# Minibinder variants against an IDEAL domain-containing protein

Target, an IDEAL domain-containing protein: MKIEPTKEFACTLGVMLGSKLIWYKHFQLFCDDIILEYAKPPYWIIELAAVRYQGTAIEIVNKYIRSEPFITYYNSKHCDQYIACLYIKYARRELSWASLLLEAGQYADGCEAVKEPCEYFYELLTEYEAEEFDIELEHKQREEIQDKFRNEIDEVQEMYDVFRVYFKQYIQKEREASKP

Starting binder, 73 residues: MSEEMEEILDSLESIMEVAAAGGSEEALEEALEVFLKHHPTEDGEEFARKVKEAGGDIEKVEQLVKEILALLD

Computed backbone of the complex, before any changes:
Amino acid sequence: MKIEPTKEFACTLGVMLGSKLIWYKHFQLFCDDIILEYAKPPYWIIELAAVRYQGTAIEIVNKYIRSEPFITYYNSKHCDQYIACLYIKYARRELSWASLLLEAGQYADGCEAVKEPCEYFYELLTEYEAEEFDIELEHKQREEIQDKFRNEIDEVQEMYDVFRVYFKQYIQKEREASKP
Amino acid sequence: MSEEMEEILDSLESIMEVAAAGGSEEALEEALEVFLKHHPTEDGEEFARKVKEAGGDIEKVEQLVKEILALLD
């Protein structure tokens, strides 16, 4: 998959950072590749290549998203991608199912563009708690959410997999730098 | 790169991701178990103990990862 440093990419990157699915070091070497490949690399990519703090990376991405040209259409899709990020964290065992439902409900409460309202997630959580976190119920609820957000999960997973390759390169570079 | 080293590096990636996500105790324990499966050494055990103490402090966890990377090979 080839990733172009577009506003659409920046929006997806923003939700991946905001959900804490990724750390800025996941994509910093990708930024280096863009700088080397492009005759006129976008300035926000140059800024990201040099960040040393997660908060600064988030600010740079958000500033670019909000700059011209303005993109209002992608807000609804990227809200659904936030839920997809939570699902991927759950699949990676970084988040419990109960925590996913709570966080998804809280996010949907603040973002009306999510395709399911906050009540959807909160009612699933209430049922899951009432059944004492039954694993069979968890699997049924997981399949339902996966089906509803399948496209967003696939899109985020594909980008996440690319960033994992860059993150392994970062780790390998740190290992090489530490050799006597 | 050997398959064993690749598993070790994958587990270090997972540990840093858990720390960046807030460092939940259960998630860190699970990620560290994977690491120790592939690097069951005294240095690995010490690393695991220090990561549990650092929790969600991603800066400390990153430093610990850099230190253990220096001991691999």

The site on the target comprised the stretch from Lys20 to His26, Tyr53 and Gln54, a loop region around Arg92 to Glu94, and a largely helical run from Tyr160 to Lys179. All structures and binding outcomes came from evaluating modelled interfaces, and none was measured.

Each variant made replacements in the binder and was compared with the working design, the best up to that point. The first working design was the starting binder, which the model could not place reliably.

## 1. p.Met5Phe/p.Glu62Ile

These replacements, in helices 1 and 4, were predicted to be damaging. Neither version had a dependable pose, so contacts offered no explanation.

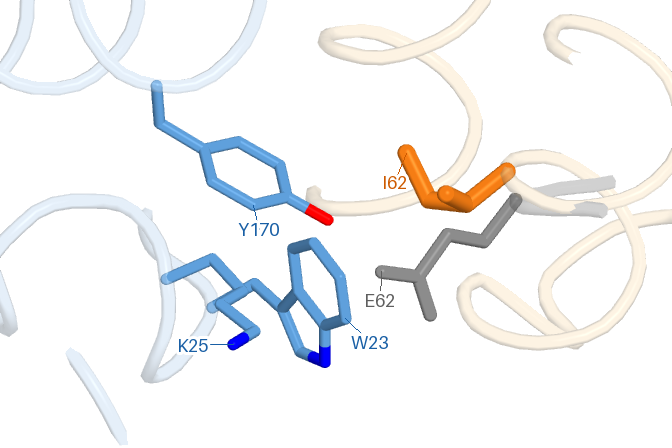
Close-up of p.Glu62Ile, old side chain gray and new orange, with target Trp23, Lys25 and Tyr170 in blue. Here and below, any dashes link polar atoms that lie close in one sampled model; only those that persist from model to model count as bonds in the text.

## 2. p.Glu59Lys

Reversing this charge in helix 4 was expected to hurt. The binder's placement remained uncertain, as did the cause.

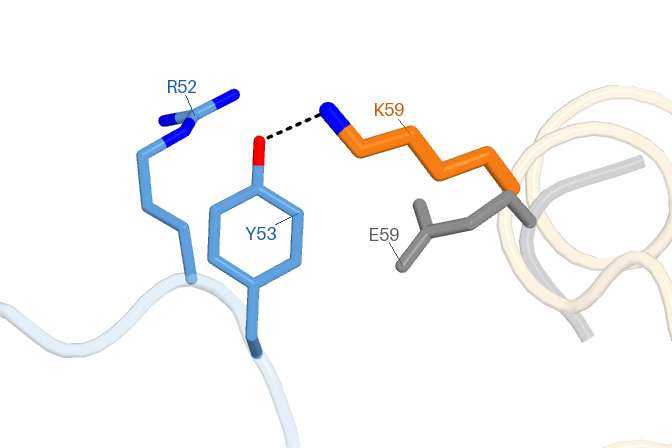
p.Glu59Lys with target Arg52 and Tyr53.

## 3. p.Glu17His/p.Leu69His

With histidines in helices 1 and 4, the binder was less likely to bind, by the model. There was still no reliable interface to interpret, and the starting design was retained.

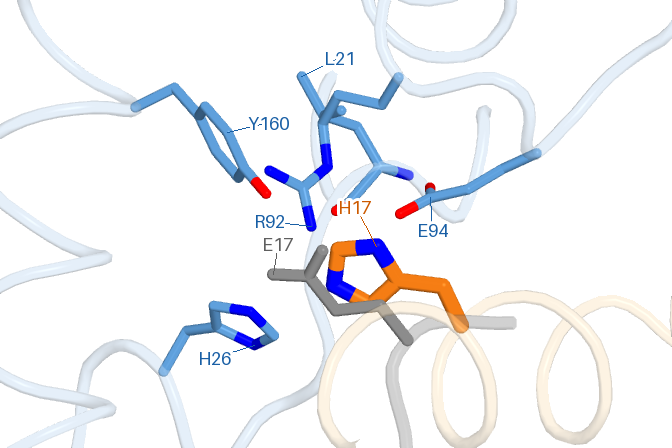
p.Glu17His with target Leu21, His26, Arg92, Glu94 and Tyr160.

## 4. p.Ala20Gly

Removing this methyl group from helix 1 was predicted to be advantageous, and the variant became the working design. A credible pose emerged, with Gly20 just grazing target Trp23 and Gln54. Such faint contacts did not themselves explain the gain.

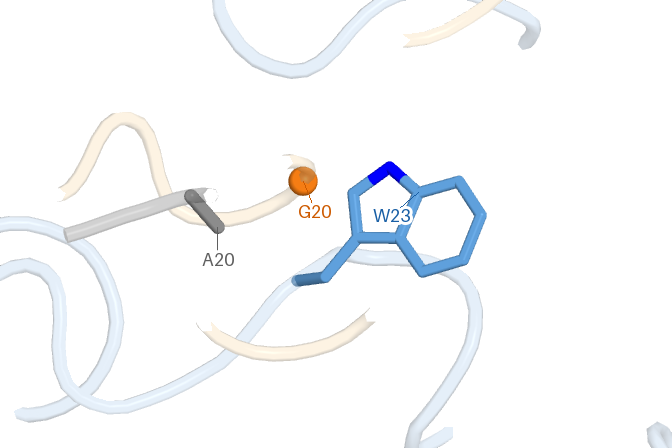
p.Ala20Gly beside target Trp23.

## 5. p.Ala21Phe/p.Ala27Ile

The modelled interaction got much weaker with this pair. Ala21 in helix 1 had rested against target Lys20 and Ile22, and Ala27 in helix 2 against target Glu94. The variant had no dependable pose. Crowding was a plausible cause, but either larger side chain could have been responsible.

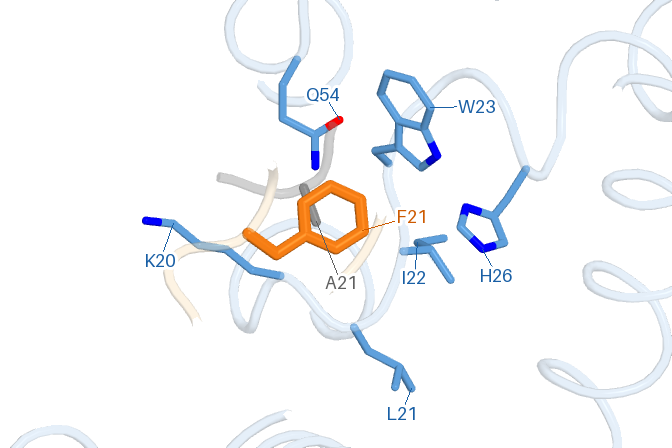
p.Ala21Phe with target Lys20 to Trp23, His26 and Gln54.

## 6. p.Glu17Tyr

Tyrosine here in helix 1 was predicted to be severely damaging. Although close to the like charge of target Glu94, Glu17 had formed salt bridges with target Arg92 and Arg164 and hydrogen bonds with His26 and Tyr160, besides packing against His26, Arg164 and Phe167. With tyrosine the pose became unreliable, probably because a bulky neutral ring could not replace a carboxylate between two arginines.

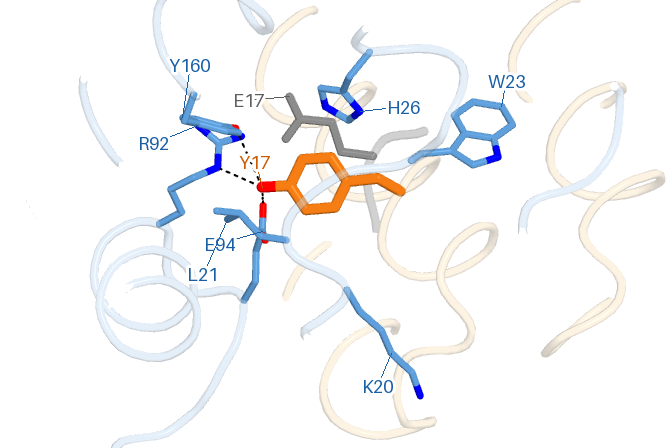
p.Glu17Tyr with target Lys20, Leu21, Trp23, His26, Arg92, Glu94 and Tyr160.

## 7. p.Ala21Thr

This replacement was expected to hurt. Alanine's fit against target Lys20 and Ile22 gave way to an uncertain placement. Threonine is branched and less suited to helices, which suggested that even modest changes were hard to accommodate here.

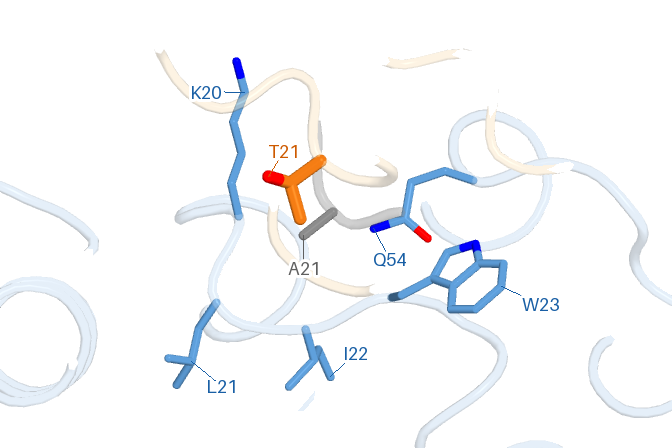
p.Ala21Thr laid onto the earlier design's pose, with target Lys20 to Trp23 and Gln54.

## 8. p.Lys66Thr/p.Asp73Tyr

By the model, this variant was far less likely to bind. Lys66 in helix 4 had paired with target Glu174, and the terminal Asp73 with target Arg175. Both charged side chains were removed and the model no longer settled on a pose, but the two effects could not be separated.

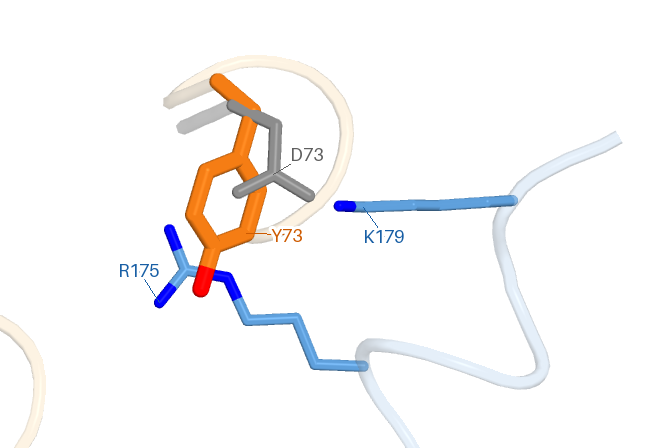
p.Asp73Tyr laid onto the earlier design's pose, with target Arg175 and Lys179.

## 9. p.Glu13Arg

This charge reversal in helix 1 was predicted to be tolerated, with no real gain, and was not adopted. Glu13 had made salt bridges with target Arg164 and Lys168 and packed against Phe167, Lys168 and Ile171. The variant docked differently, with Arg13 against target Ser96 and the like-charged Arg93. The tie therefore did not show that arginine suited the original pose.

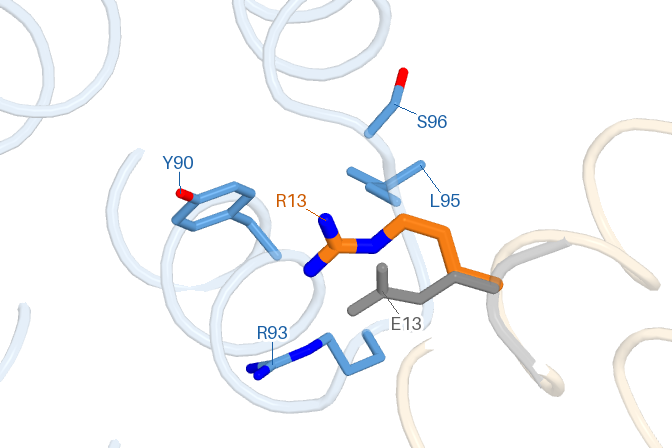
p.Glu13Arg, with the old binder laid onto the new pose, beside target Tyr90, Arg93, Leu95 and Ser96.

## 10. p.Glu30Arg

The modelled interaction got much stronger with arginine here in helix 2, and the replacement was carried forward. Glu30 had packed against target Arg93 and formed a salt bridge with it. Arg30 instead hydrogen-bonded to that residue's backbone and lay against target Ser96.

Binder Ser14 also gained a hydrogen bond to target Arg92, while binder Glu17 gained packing on Tyr160 and lost its contacts with Arg164 and Phe167. The benefit may have come from this broader resettling of the interface.

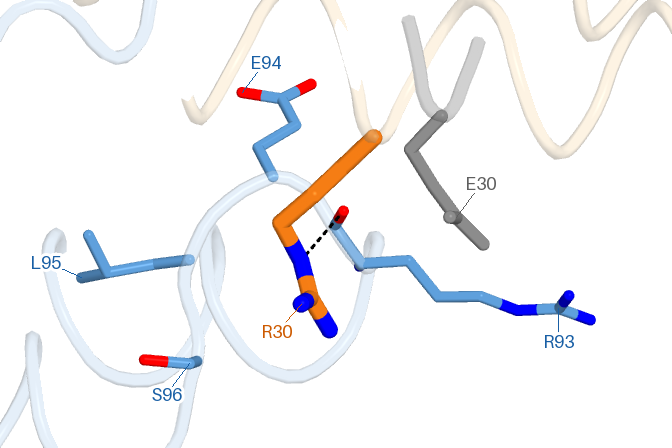
p.Glu30Arg with target Arg93, Glu94, Leu95 and Ser96.

## 11. p.Ser14Asp/p.Met16Leu

Together, these helix 1 replacements were expected to help, and both entered the working design. Where Ser14 had hydrogen-bonded to target Arg92, Asp14 made salt bridges with Arg92 and Arg164. Met16 had lain against target Phe167 and Ile171, whereas Leu16 met Trp23. Binder Glu17 regained its bridge to Arg164, and binder Glu62 picked up packing on Trp23. Both the added charge and the new packing made chemical sense, but neither replacement was tested alone.

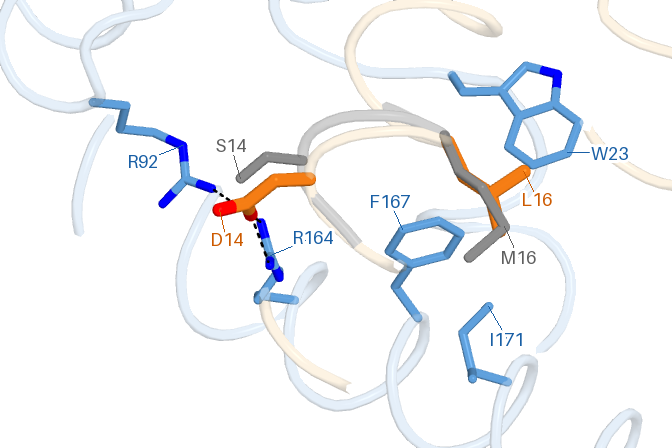
p.Ser14Asp/p.Met16Leu with target Trp23, Arg92, Arg164, Phe167 and Ile171.

## 12. p.Ala21Pro

Proline was predicted to be highly damaging. Ala21 had sat against target Lys20 and Ile22, and without it the binder could not be placed reliably. Proline lacks a backbone NH and may have distorted helix 1. As with threonine, its shape probably fitted this spot less well than alanine's.

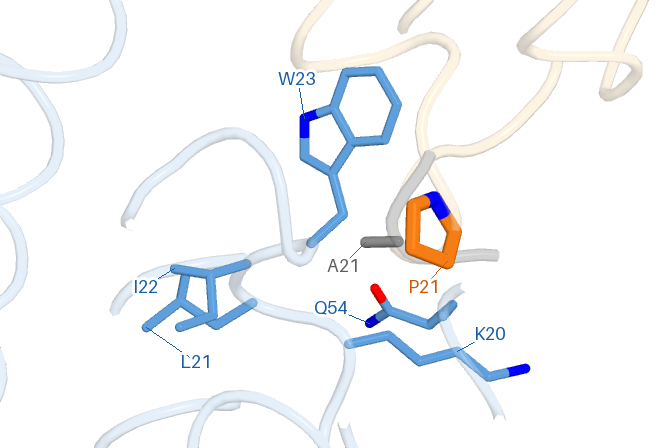
p.Ala21Pro with target Lys20 to Trp23 and Gln54.

## 13. p.Ala27Leu/p.Ile58Val

This combination was less likely to bind, by the model. Leu27 in helix 2 kept alanine's contact with target Glu94, and Val58 in helix 4 kept isoleucine's with target Trp23. Binder Asp14, however, came close to Glu94. That repulsion, or reduced cover of the tryptophan, could have contributed, though neither replacement was isolated.

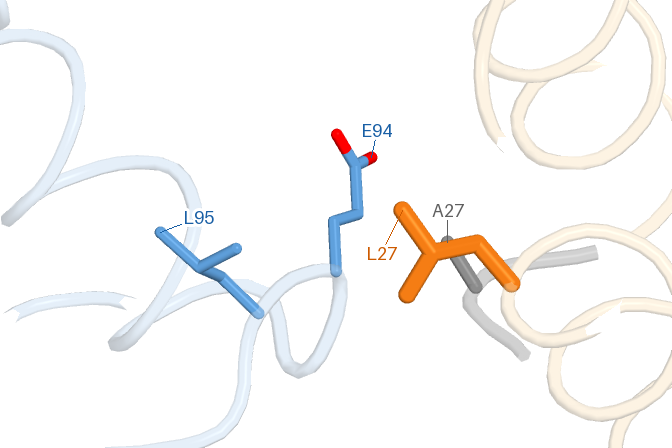
p.Ala27Leu with target Glu94 and Leu95.

## 14. p.Asp73Asn

The modelled interaction was essentially unchanged, so the working design kept aspartate. Asp73 had packed against target Arg175 and formed a salt bridge with it. Asn73 hydrogen-bonded to Arg175, including its backbone, and to Ser178, and touched Lys179. Binder Leu69 also gained contact with target Glu174 and Arg175. These contacts apparently offset the lost charge pair.

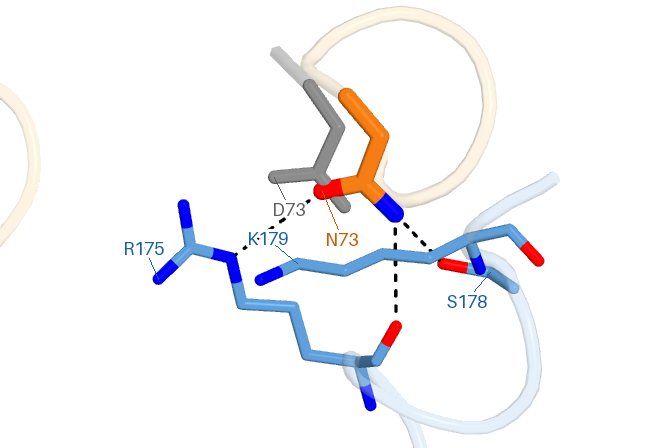
p.Asp73Asn with target Arg175, Ser178 and Lys179.

## 15. p.Glu17Phe

This replacement was expected to hurt badly. Phenylalanine could supply neither Glu17's salt bridges to target Arg92 and Arg164 nor its hydrogen bonds to His26 and Tyr160, and no trustworthy pose remained. Together with the tyrosine result, this pointed to a pocket that favored an acid over an aromatic ring.

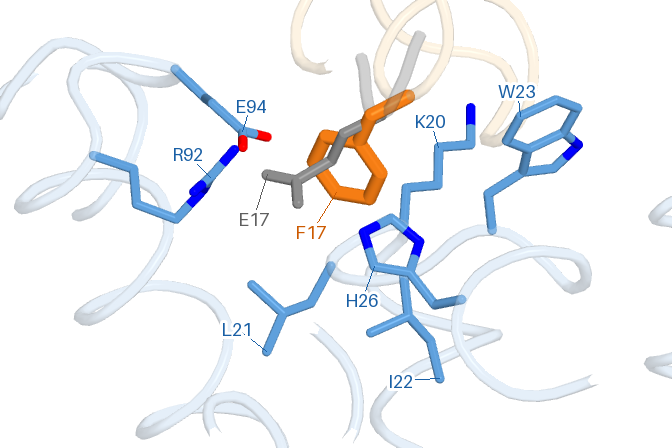
p.Glu17Phe with target Lys20 to Trp23, His26, Arg92 and Glu94.

## 16. p.Glu62Asp

Shortening this helix 4 acid made the modelled interaction weaker. Asp62 kept the packing on target Trp23 and the hydrogen bond to Tyr170, but lost the salt bridge to Lys25, probably for lack of reach.

Binder Asp14, Leu16 and Val18 also lost contacts with target Arg92, Trp23 and Glu94, respectively. New contacts from binder Leu9, Glu17 and the Ala21 backbone to target Ile171, Arg92 and Lys89 apparently did not compensate.

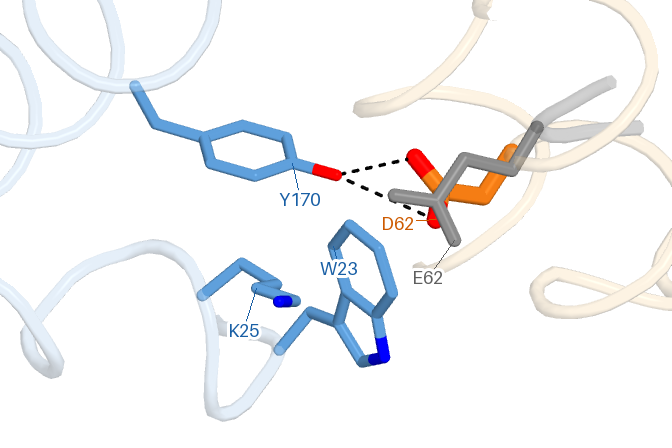
p.Glu62Asp with target Trp23, Lys25 and Tyr170.

## 17. p.Gly20Met

Methionine was predicted to be tolerated, without a clear advantage, and glycine stayed. Gly20 had only brushed target Trp23 and Gln54, while Met20 packed along target Lys20 to Trp23. Binder Leu9, Arg30 and Leu69 gained contacts too, but Ala21 lost its packing on target Lys20 and Ile22, and Val18 on Glu94. The gains and losses seemed to cancel, and small size alone could not explain glycine's earlier benefit.

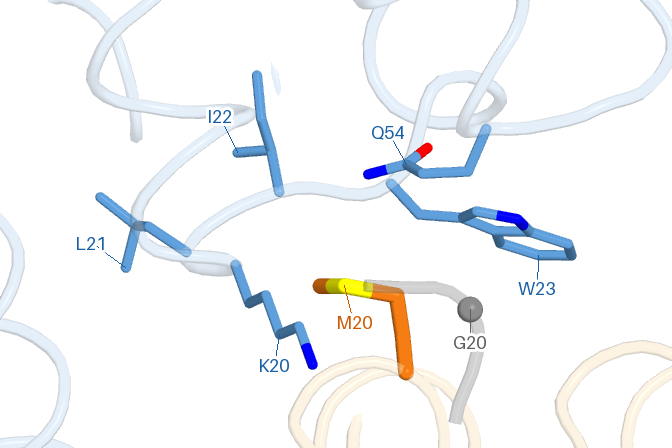
p.Gly20Met with target Lys20 to Trp23 and Gln54.

## Best design and what the predictions favored

The best design was variant 11, carrying p.Ser14Asp/p.Met16Leu/p.Ala20Gly/p.Glu30Arg. It had a confidently modelled interface and was far more likely to bind than the start, by the model.

Final sequence: MSEEMEEILDSLEDILEVAGAGGSEEALERALEVFLKHHPTEDGEEFARKVKEAGGDIEKVEQLVKEILALLD

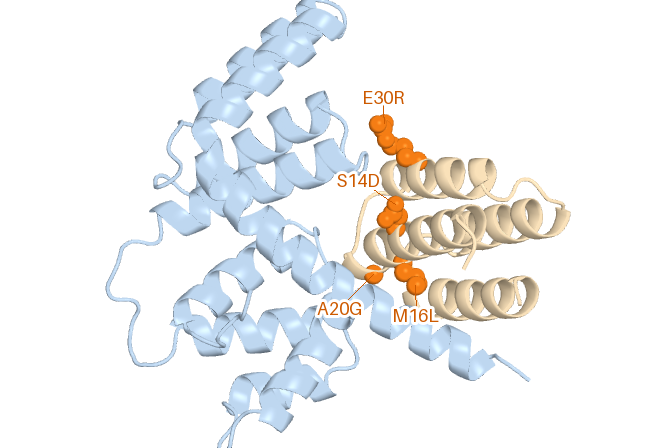
The whole final complex, target pale blue and binder pale orange, with side chains that differ from the start as orange spheres.

The predictions favored an acidic face on binder helix 1. Asp10, Glu13, Asp14 and Glu17 met the basic patch of target Arg92, Arg164 and Lys168, with the clearest evidence for glutamate at 17. Target Trp23 was covered by binder Leu16, Ile58 and Glu62, the last of which was best kept long enough to reach target Lys25. Binder Lys66 and Asp73 complemented target Glu174 and Arg175, although neutral, polar asparagine served about as well at 73.

Near the target's loops, the model preferred alanine at binder position 21 and glycine over alanine at 20, where methionine was also accepted. It strongly preferred arginine to glutamate at 30, even though Arg30 was not among the final interface's main contacts.

The predictions argued against aromatic rings at 17, threonine or proline at 21, and a shorter acid at 62. They also disfavored enlarging 21 and 27 together, or removing the side-chain charges at 66 and 73 together.